Designing an antibody Fv against an excisionase-family DNA-binding domain

A surface that mixes charged side chains with exposed hydrophobic ones sets a binder two tasks at once: covering the oily patches and compensating the polar groups that lose their water. The site considered here, on the excisionase-family DNA-binding domain from Mycobacteroides abscessus, was such a surface. No binding was measured, and all structures and outcomes came from a structure prediction model.

Target sequence: MSAPIPPITPAYTDVNGAATFYDVTPWTIRRWIKIGDLPATRLPGGHLRIRLSDLDALGTPVQVGA

Starting Fv: VH: EVKLEESGGGLVQPGGSMKLSCVASGFTVKDYIVNWVRQSPEKGLDWVAEIDDDEGEPVTHYAESVKGRFTISRDDSKNSVYLQMNNLRPEDTGIYYCTPEIKGPIYWGQGTLVTVSA VL: DVVMTQTPLSLPVSLGDQASISCRSSQSLLHPNGKTYLHWFLQKPGQSPKLLIYKVSERASGVPERFSGSGSGTDFTLKISRVEAEDLGVYFCSQFHDGRQTFGGGTKLEIK

Modelled complex:
Amino acid sequence: MSAPIPPITPAYTDVNGAATFYDVTPWTIRRWIKIGDLPATRLPGGHLRIRLSDLDALGTPVQVGA
Amino acid sequence: EVKLEESGGGLVQPGGSMKLSCVASGFTVKDYIVNWVRQSPEKGLDWVAEIDDDEGEPVTHYAESVKGRFTISRDDSKNSVYLQMNNLRPEDTGIYYCTPEIKGPIYWGQGTLVTVSA
Amino acid sequence: DVVMTQTPLSLPVSLGDQASISCRSSQSLLHPNGKTYLHWFLQKPGQSPKLLIYKVSERASGVPERFSGSGSGTDFTLKISRVEAEDLGVYFCSQFHDGRQTFGGGTKLEIK
Repeated sequence: MSAPIPPITPAYTDVNGAATFYDVTPWTIRRWIKIGDLPATRLPGGHLRIRLSDLDALGTPVQVGA
Repeated sequence: EVKLEESGGGLVQPGGSMKLSCVASGFTVKDYIVNWVRQSPEKGLDWVAEIDDDEGEPVTHYAESVKGRFTISRDDSKNSVYLQMNNLRPEDTGIYYCTPEIKGPIYWGQGTLVTVSA
Repeated sequence: DVVMTQTPLSLPVSLGDQASISCRSSQSLLHPNGKTYLHWFLQKPGQSPKLLIYKVSERASGVPERFSGSGSGTDFTLKISRVEAEDLGVYFCSQFHDGRQTFGGGTKLEIK
């Protein structure tokens, strides 16, 4: 008898969701992905998928006094 | 080695049309954002247009001063980017550069001169 | 549109001098992602611009350590610790804050 599989809810968003998250245009999110500043995965069917943990990690506070 | 070669510039009368080409080597244009930027003595450096790729579809953006007159496009088989310029005005005069952004670093071609004068 | 203002327009120096070029933006370039997309380019006489510094302070490949960039928010500085003949030309700053790229007017570094 195997243990129950815990529910897994992947936390992902698309380009429009990321744009809303940071209050920037989708244009800017696509640029961040292209230049390597925001990781993303292209799904079957071509849509970009962005892990919410990667999106949240991108928002690291700016160093004071720098 | 990343290389860009712009061509297609020349002298044209106001109201005329011209198509610029940017042939790239050392990288695949489809994988990166590519811009056209122009330089004139009066306005300095002035961003013109951008082409990106989303799932095989081009995604384009234009400076307000050129919307409706200029069209940026890409031919992936020739690893090339183009700028179709219509209804040209004297203020469009300048050296036009193709500038890809390759994982942060921004590269410039050598430019092609466009002169719009009667 | 973000207006970029460079000072000075012309900077005469002797070889070996320190040089300092200022770039100011009409609005903060601070993104919530912790990055600032402010770049510096050098255009040597008869050449196209070339990337020198990106994201405020990161030197492009092959750029000597005598070049350094700093700043935050609206105020940015490019410094050259000891000017060499190969450093002469026009320096531009540029921003990619949200959408539209804009450029500073340029600073010509030239011999006194």

Numbering runs sequentially along each chain rather than by an antibody scheme. Binder residues carry the prefix VH or VL, and unprefixed residues belong to the target.

The starting Fv lay across the target helix carrying W27 through I35. The acidic CDR-H2 loop faced R30, K34 and R42, CDR-L1 reached W32 and D37, and CDR-L3 hydrogen-bonded to T25 and T28. A script chose the mutations, making each mutant from the running best.

The first mutation was VH D52→N in CDR-H2, where the aspartate lay against K34 and formed a salt bridge with it. Built from the starting design, this mutant was predicted to be the stronger binder, and it became the running best. The asparagine still touched K34, without the salt bridge. The contacts alone did not explain the gain, though removing one charge from four consecutive acidic residues may have eased repulsion within the loop.

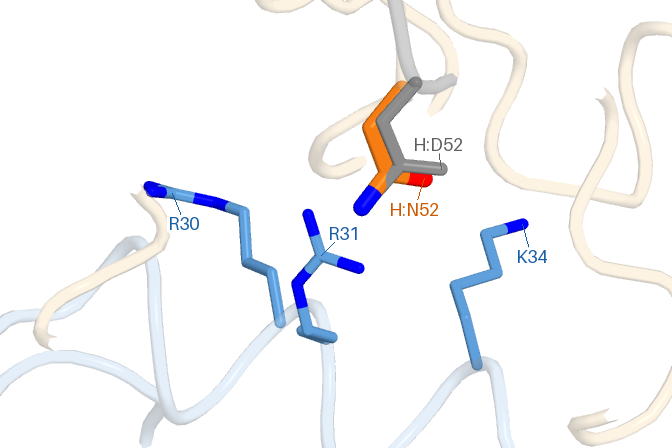
VH D52→N beside R30, R31 and K34, with the old side chain in gray, the new one in orange and target residues in blue. In every panel, a dashed line is a polar contact in that particular model; some don't hold up in repeat predictions, and the text doesn't count them.

Next came VH D53→W + VL Y37→F. In the running best, the aspartate paired with R42, while the CDR-L1 tyrosine touched W32, I35 and D37 and hydrogen-bonded to D37. With these mutations included, the binder was expected to underperform the running best, so neither was kept. The tryptophan only grazed K34 and R42. The phenylalanine preserved the packing but had no hydroxyl to offer D37, and VH E101 lost its salt bridge to R31. The polar losses probably outweighed the contacts gained elsewhere.

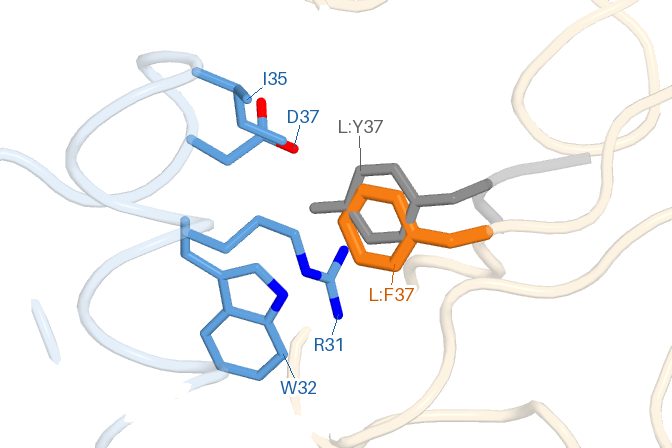
VL Y37→F with R31, W32, I35 and D37.

VH D54→W + VL H31→T replaced a CDR-H2 aspartate salt-bridged to R30 and a CDR-L1 histidine that leaned on W32 and hydrogen-bonded to it. Predicted binding strength was higher than for the running best, and both mutations were carried forward. The tryptophan settled against V15, R30, I33 and L48, the threonine only brushed W32, and VL D98 gained hydrogen bonds to T25 and T28. Covering a hydrophobic patch with a large ring was a plausible source of the gain, although neither mutation was tested alone.

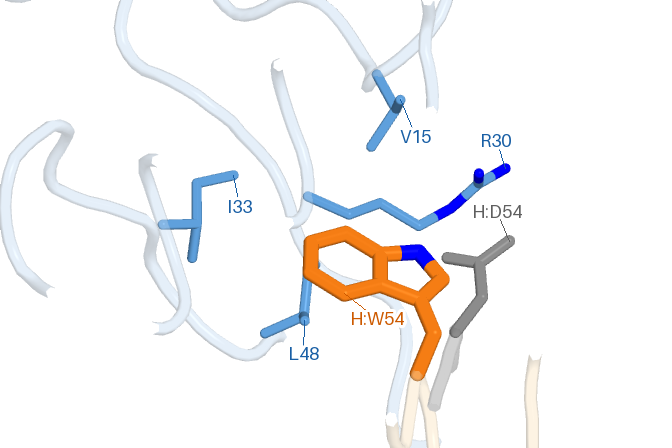
VH D54→W with V15, R30, I33 and L48.

In VH I33→P + VH D53→T, the outgoing CDR-H1 isoleucine had rested on R31 and K34, and the aspartate had hydrogen-bonded to K34 through its backbone. Given this pair, the model expected improved binding, and the mutant became the running best. Proline kept both of isoleucine's partners and added I35, while threonine made only glancing contact with K34. VL N33 also reached Y22, and the VL F96 backbone bonded to R31. A compact ring may have fitted the helix better, or the loop may have benefited from shedding another charge.

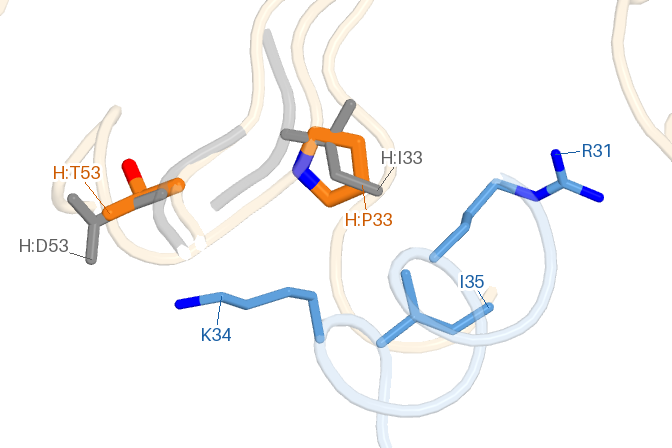
VH I33→P + VH D53→T with R31, K34 and I35.

VL D98→K reversed the charge of a CDR-L3 residue that touched V24 and hydrogen-bonded to T28 and to both the backbone and side chain of T25. In silico, it lowered affinity sharply and was discarded. The model could not place this mutant reliably, so no new contacts could be read. A short carboxylate is well suited to accepting hydrogen bonds near the start of a helix, a job that lysine presumably could not take over.

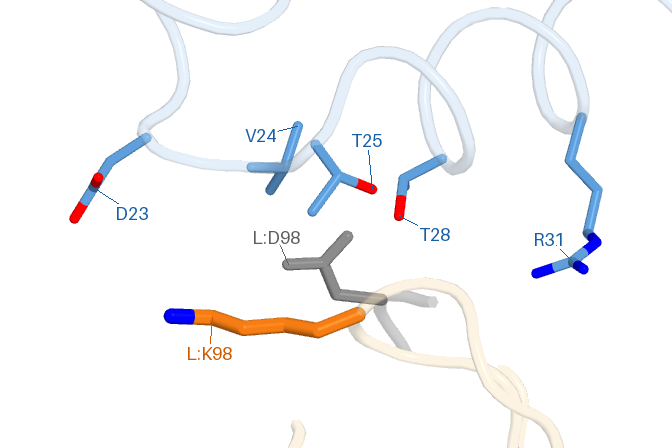
VL D98→K with D23, V24, T25, T28 and R31.

In the same loop, VL R100→K exchanged an arginine that only skimmed W27. Set against the running best, the mutant was a far weaker predicted binder and was not retained. Lysine found no steady partner. Some packing appeared elsewhere, but VH P33 lost R31 and VL N33 lost Y22. These shifts did not readily explain so large a drop.

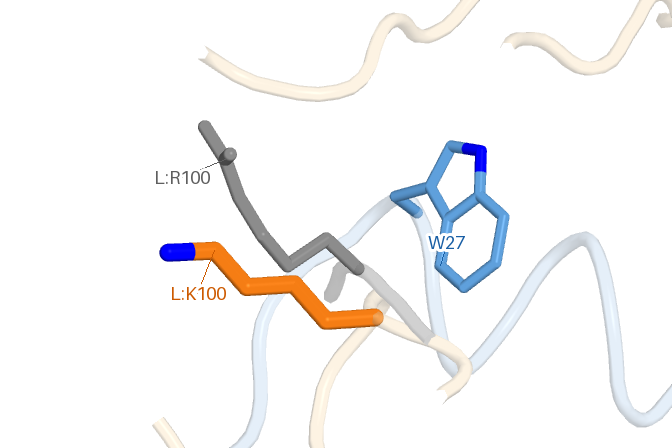
VL R100→K near W27.

VH P33→V + VH T53→I revisited the proline lying on R31, K34 and I35 and the threonine at the edge of K34. This mutant was computed to be much the weaker binder, leaving the running best unchanged. Valine touched only K34, and the isoleucine backbone formed a hydrogen bond to that lysine. The result fitted a preference for proline over the branched valine or isoleucine at VH position 33, although VH position 53 changed in both comparisons.

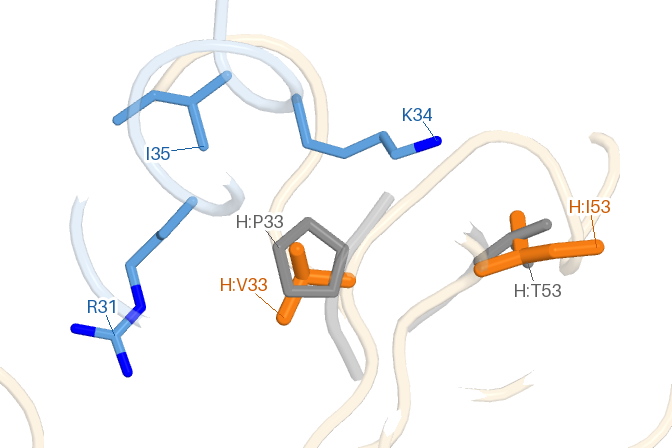
VH P33→V + VH T53→I with R31, K34 and I35.

VH G104→D + VL D98→A altered a CDR-H3 glycine in faint contact with I35 and the aspartate bonded to T25 and T28. With both included, the binder was expected to fall far short of the running best, and the pair was dropped. No dependable pose emerged. Alanine could not supply the carboxylate's hydrogen bonds, and a new charge near the hydrophobic I35 may have added to the cost.

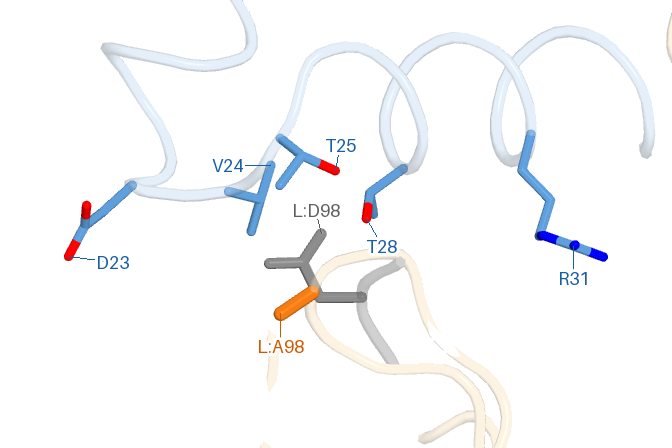
VL D98→A with D23, V24, T25, T28 and R31.

VH D31→L changed a CDR-H1 aspartate that lightly touched K34. Modelled binding strength was far lower than for the running best, so the aspartate stayed. The mutant's placement was uncertain, and the old contact offered little explanation. Longer-range attraction to the basic helix, or an effect on loop shape, might have been involved.

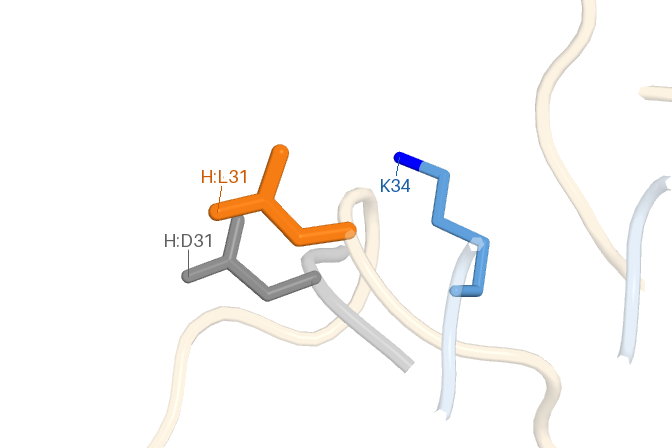
VH D31→L near K34, with the mutant laid onto the earlier design's pose.

VL Y37→F + VL G99→N involved the tyrosine that touched W32 and bonded to D37, and a CDR-L3 glycine whose backbone bonded to T28 and R31. Given these mutations, the model expected greatly diminished binding, and neither was adopted. It also failed to settle on a convincing complex. Phenylalanine again lacked the hydroxyl for D37, and asparagine may have crowded a spot where the backbone closely approached the helix.

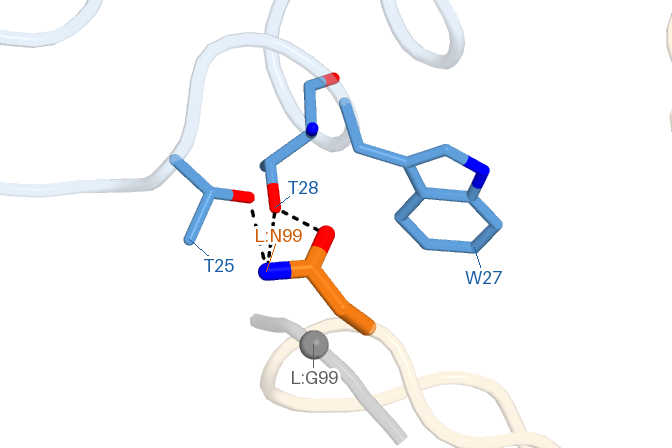
VL G99→N with T25, W27 and T28.

VH W54→D + VH E55→D replaced the tryptophan covering V15, R30, I33 and L48, along with a glutamate that lay against H47 and L48 and bonded to the L48 backbone. In silico, the pair lowered affinity and was set aside. VH D54 formed salt bridges with R30 and R42 but left the hydrophobic residues uncovered, while the shorter VH D55 touched only R42. Together with the earlier tryptophan mutant, this suggested that nonpolar packing was worth more here than extra ion pairs, which must compete with water.

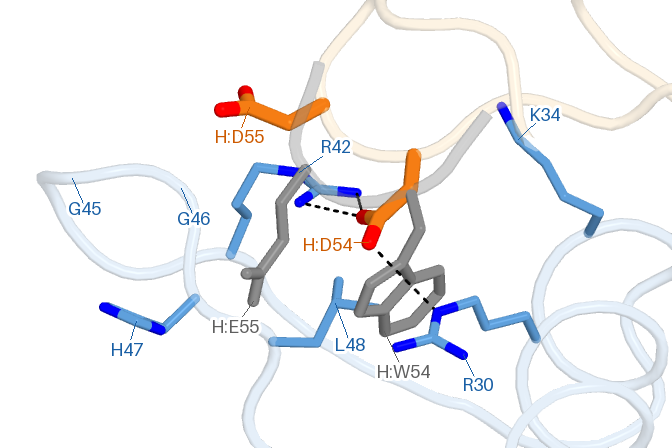
VH W54→D + VH E55→D with R30, K34, R42 and the stretch from G45 to L48.

VH E55→W + VL F96→T changed that same glutamate and a CDR-L3 phenylalanine that held R31 through both packing and a backbone hydrogen bond. Compared with the running best, the mutant was predicted to be a much weaker binder and was rejected. The tryptophan lay on R42 and G46 instead of H47 and L48. Threonine kept the backbone bond but no longer packed against R31, and neither did VH P33. Leaving the L48 strand, uncovering R31 or both could have been responsible.

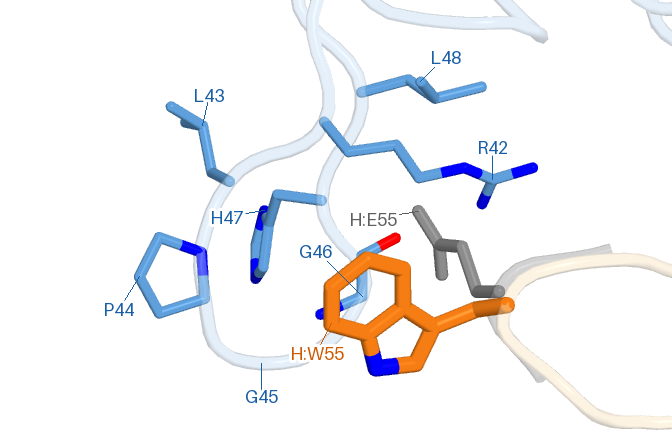
VH E55→W with the target segment from R42 to L48.

VL D98→Q + VL R100→L removed two CDR-L3 charges, the aspartate serving T25 and T28 and the arginine near W27. The resulting mutant was modelled as by far the weaker binder and was not carried forward. Glutamine retained V24 and the bond to the T25 backbone but lost the bonds to both threonine side chains. Leucine packed against W27, while contacts with R31 and Y22 slipped elsewhere. Like lysine and alanine, glutamine seemed a poor substitute for this aspartate, though losing the arginine had also been costly by itself.

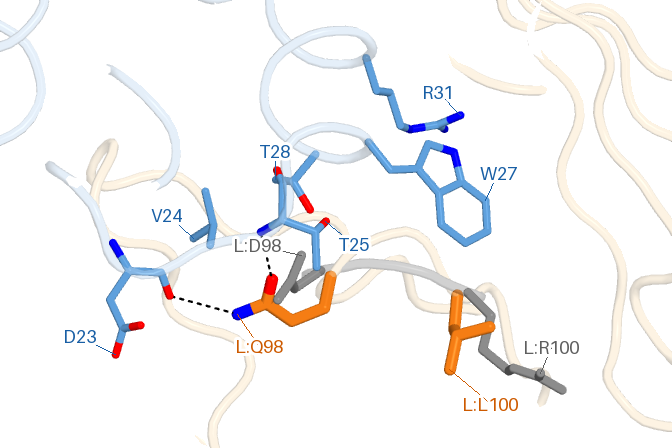
VL D98→Q + VL R100→L with V24, T25, W27, T28 and R31.

VH K103→S + VL G99→M exchanged a CDR-H3 lysine at the fringe of I35 and the glycine bonded to T28 and R31. With this pair present, the binder was expected to trail the running best by a wide margin, so it was discarded. Serine stayed as marginal as lysine had been. Methionine lost the glycine's backbone bonds and scarcely reached W27, which also lost contact with VH W47. As with asparagine, a side chain at VL position 99 may have held the loop away from the helix.

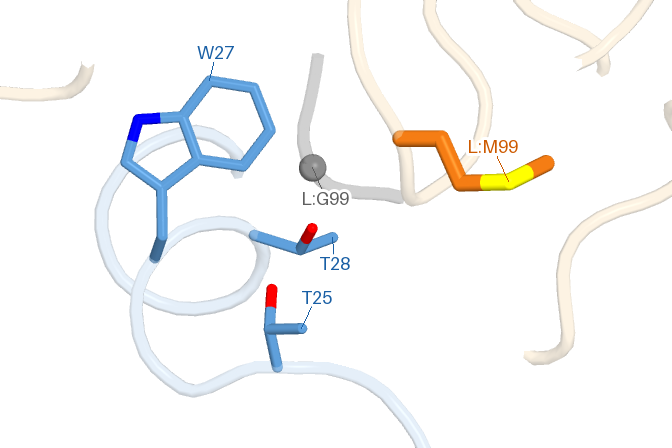
VL G99→M with T25, W27 and T28.

VL Y37→R put a positive charge in place of the tyrosine that lay on W32 and D37 and hydrogen-bonded to the latter. Computed binding strength was far below that of the running best, and the tyrosine was retained. With no trustworthy pose, there was no evidence of a salt bridge to D37. The position probably favored a rigid ring bearing a hydroxyl, a combination that neither arginine nor phenylalanine offered.

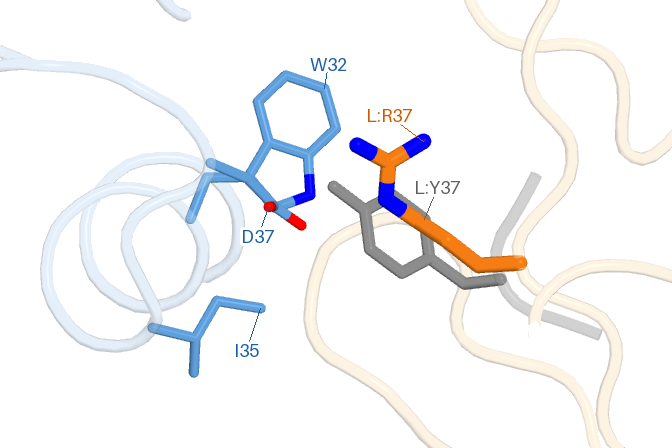
VL Y37→R with W32, I35 and D37, the mutant laid onto the earlier design's pose.

The best design overall carried VH I33→P + VH D52→N + VH D53→T + VH D54→W + VL H31→T. It was predicted to bind far better than the start, with moderate confidence in the modelled interface.

Final Fv: VH: EVKLEESGGGLVQPGGSMKLSCVASGFTVKDYPVNWVRQSPEKGLDWVAEINTWEGEPVTHYAESVKGRFTISRDDSKNSVYLQMNNLRPEDTGIYYCTPEIKGPIYWGQGTLVTVSA VL: DVVMTQTPLSLPVSLGDQASISCRSSQSLLTPNGKTYLHWFLQKPGQSPKLLIYKVSERASGVPERFSGSGSGTDFTLKISRVEAEDLGVYFCSQFHDGRQTFGGGTKLEIK

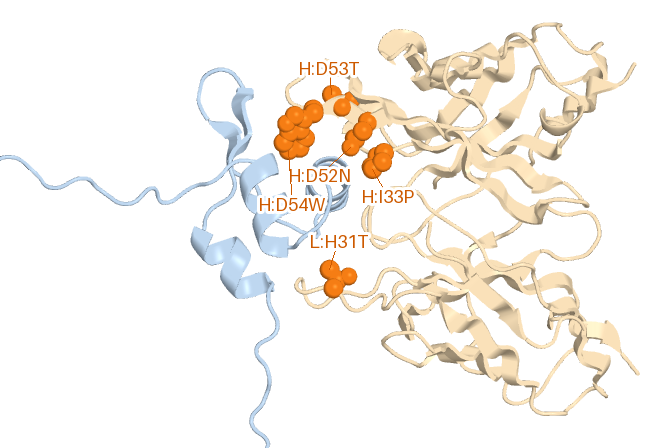
The whole final complex, with the target in pale blue, the binder in pale orange and side chains that differ from the start as orange spheres.

On the VH side, the predictions favored a less acidic CDR-H2, with neutral VH N52 and VH T53, a large aromatic VH W54 over V15, I33 and L48, and VH E55 long enough to reach the L48 backbone. Compact VH P33 lay on the helix, VH E101 paired with R31, and VH W47, VH E50 and VH H61 surrounded W27. Of the retained mutations, only VH D52→N was tested alone, so the others were supported as pairs.

On the VL side, they favored precise polar contacts: the short carboxylate of VL D98 at T25 and T28, the unobstructed backbone of VL G99, and the ring and hydroxyl of VL Y37 at W32 and D37. VL K35 and VL K55 supplied positive charge to D37, and aromatic VL F96 covered R31. The predictions argued against replacing those hydrogen-bonding residues, trading hydrophobic cover for salt bridges, or assuming that residues with little direct contact, such as VH D31 and VL R100, were free to change.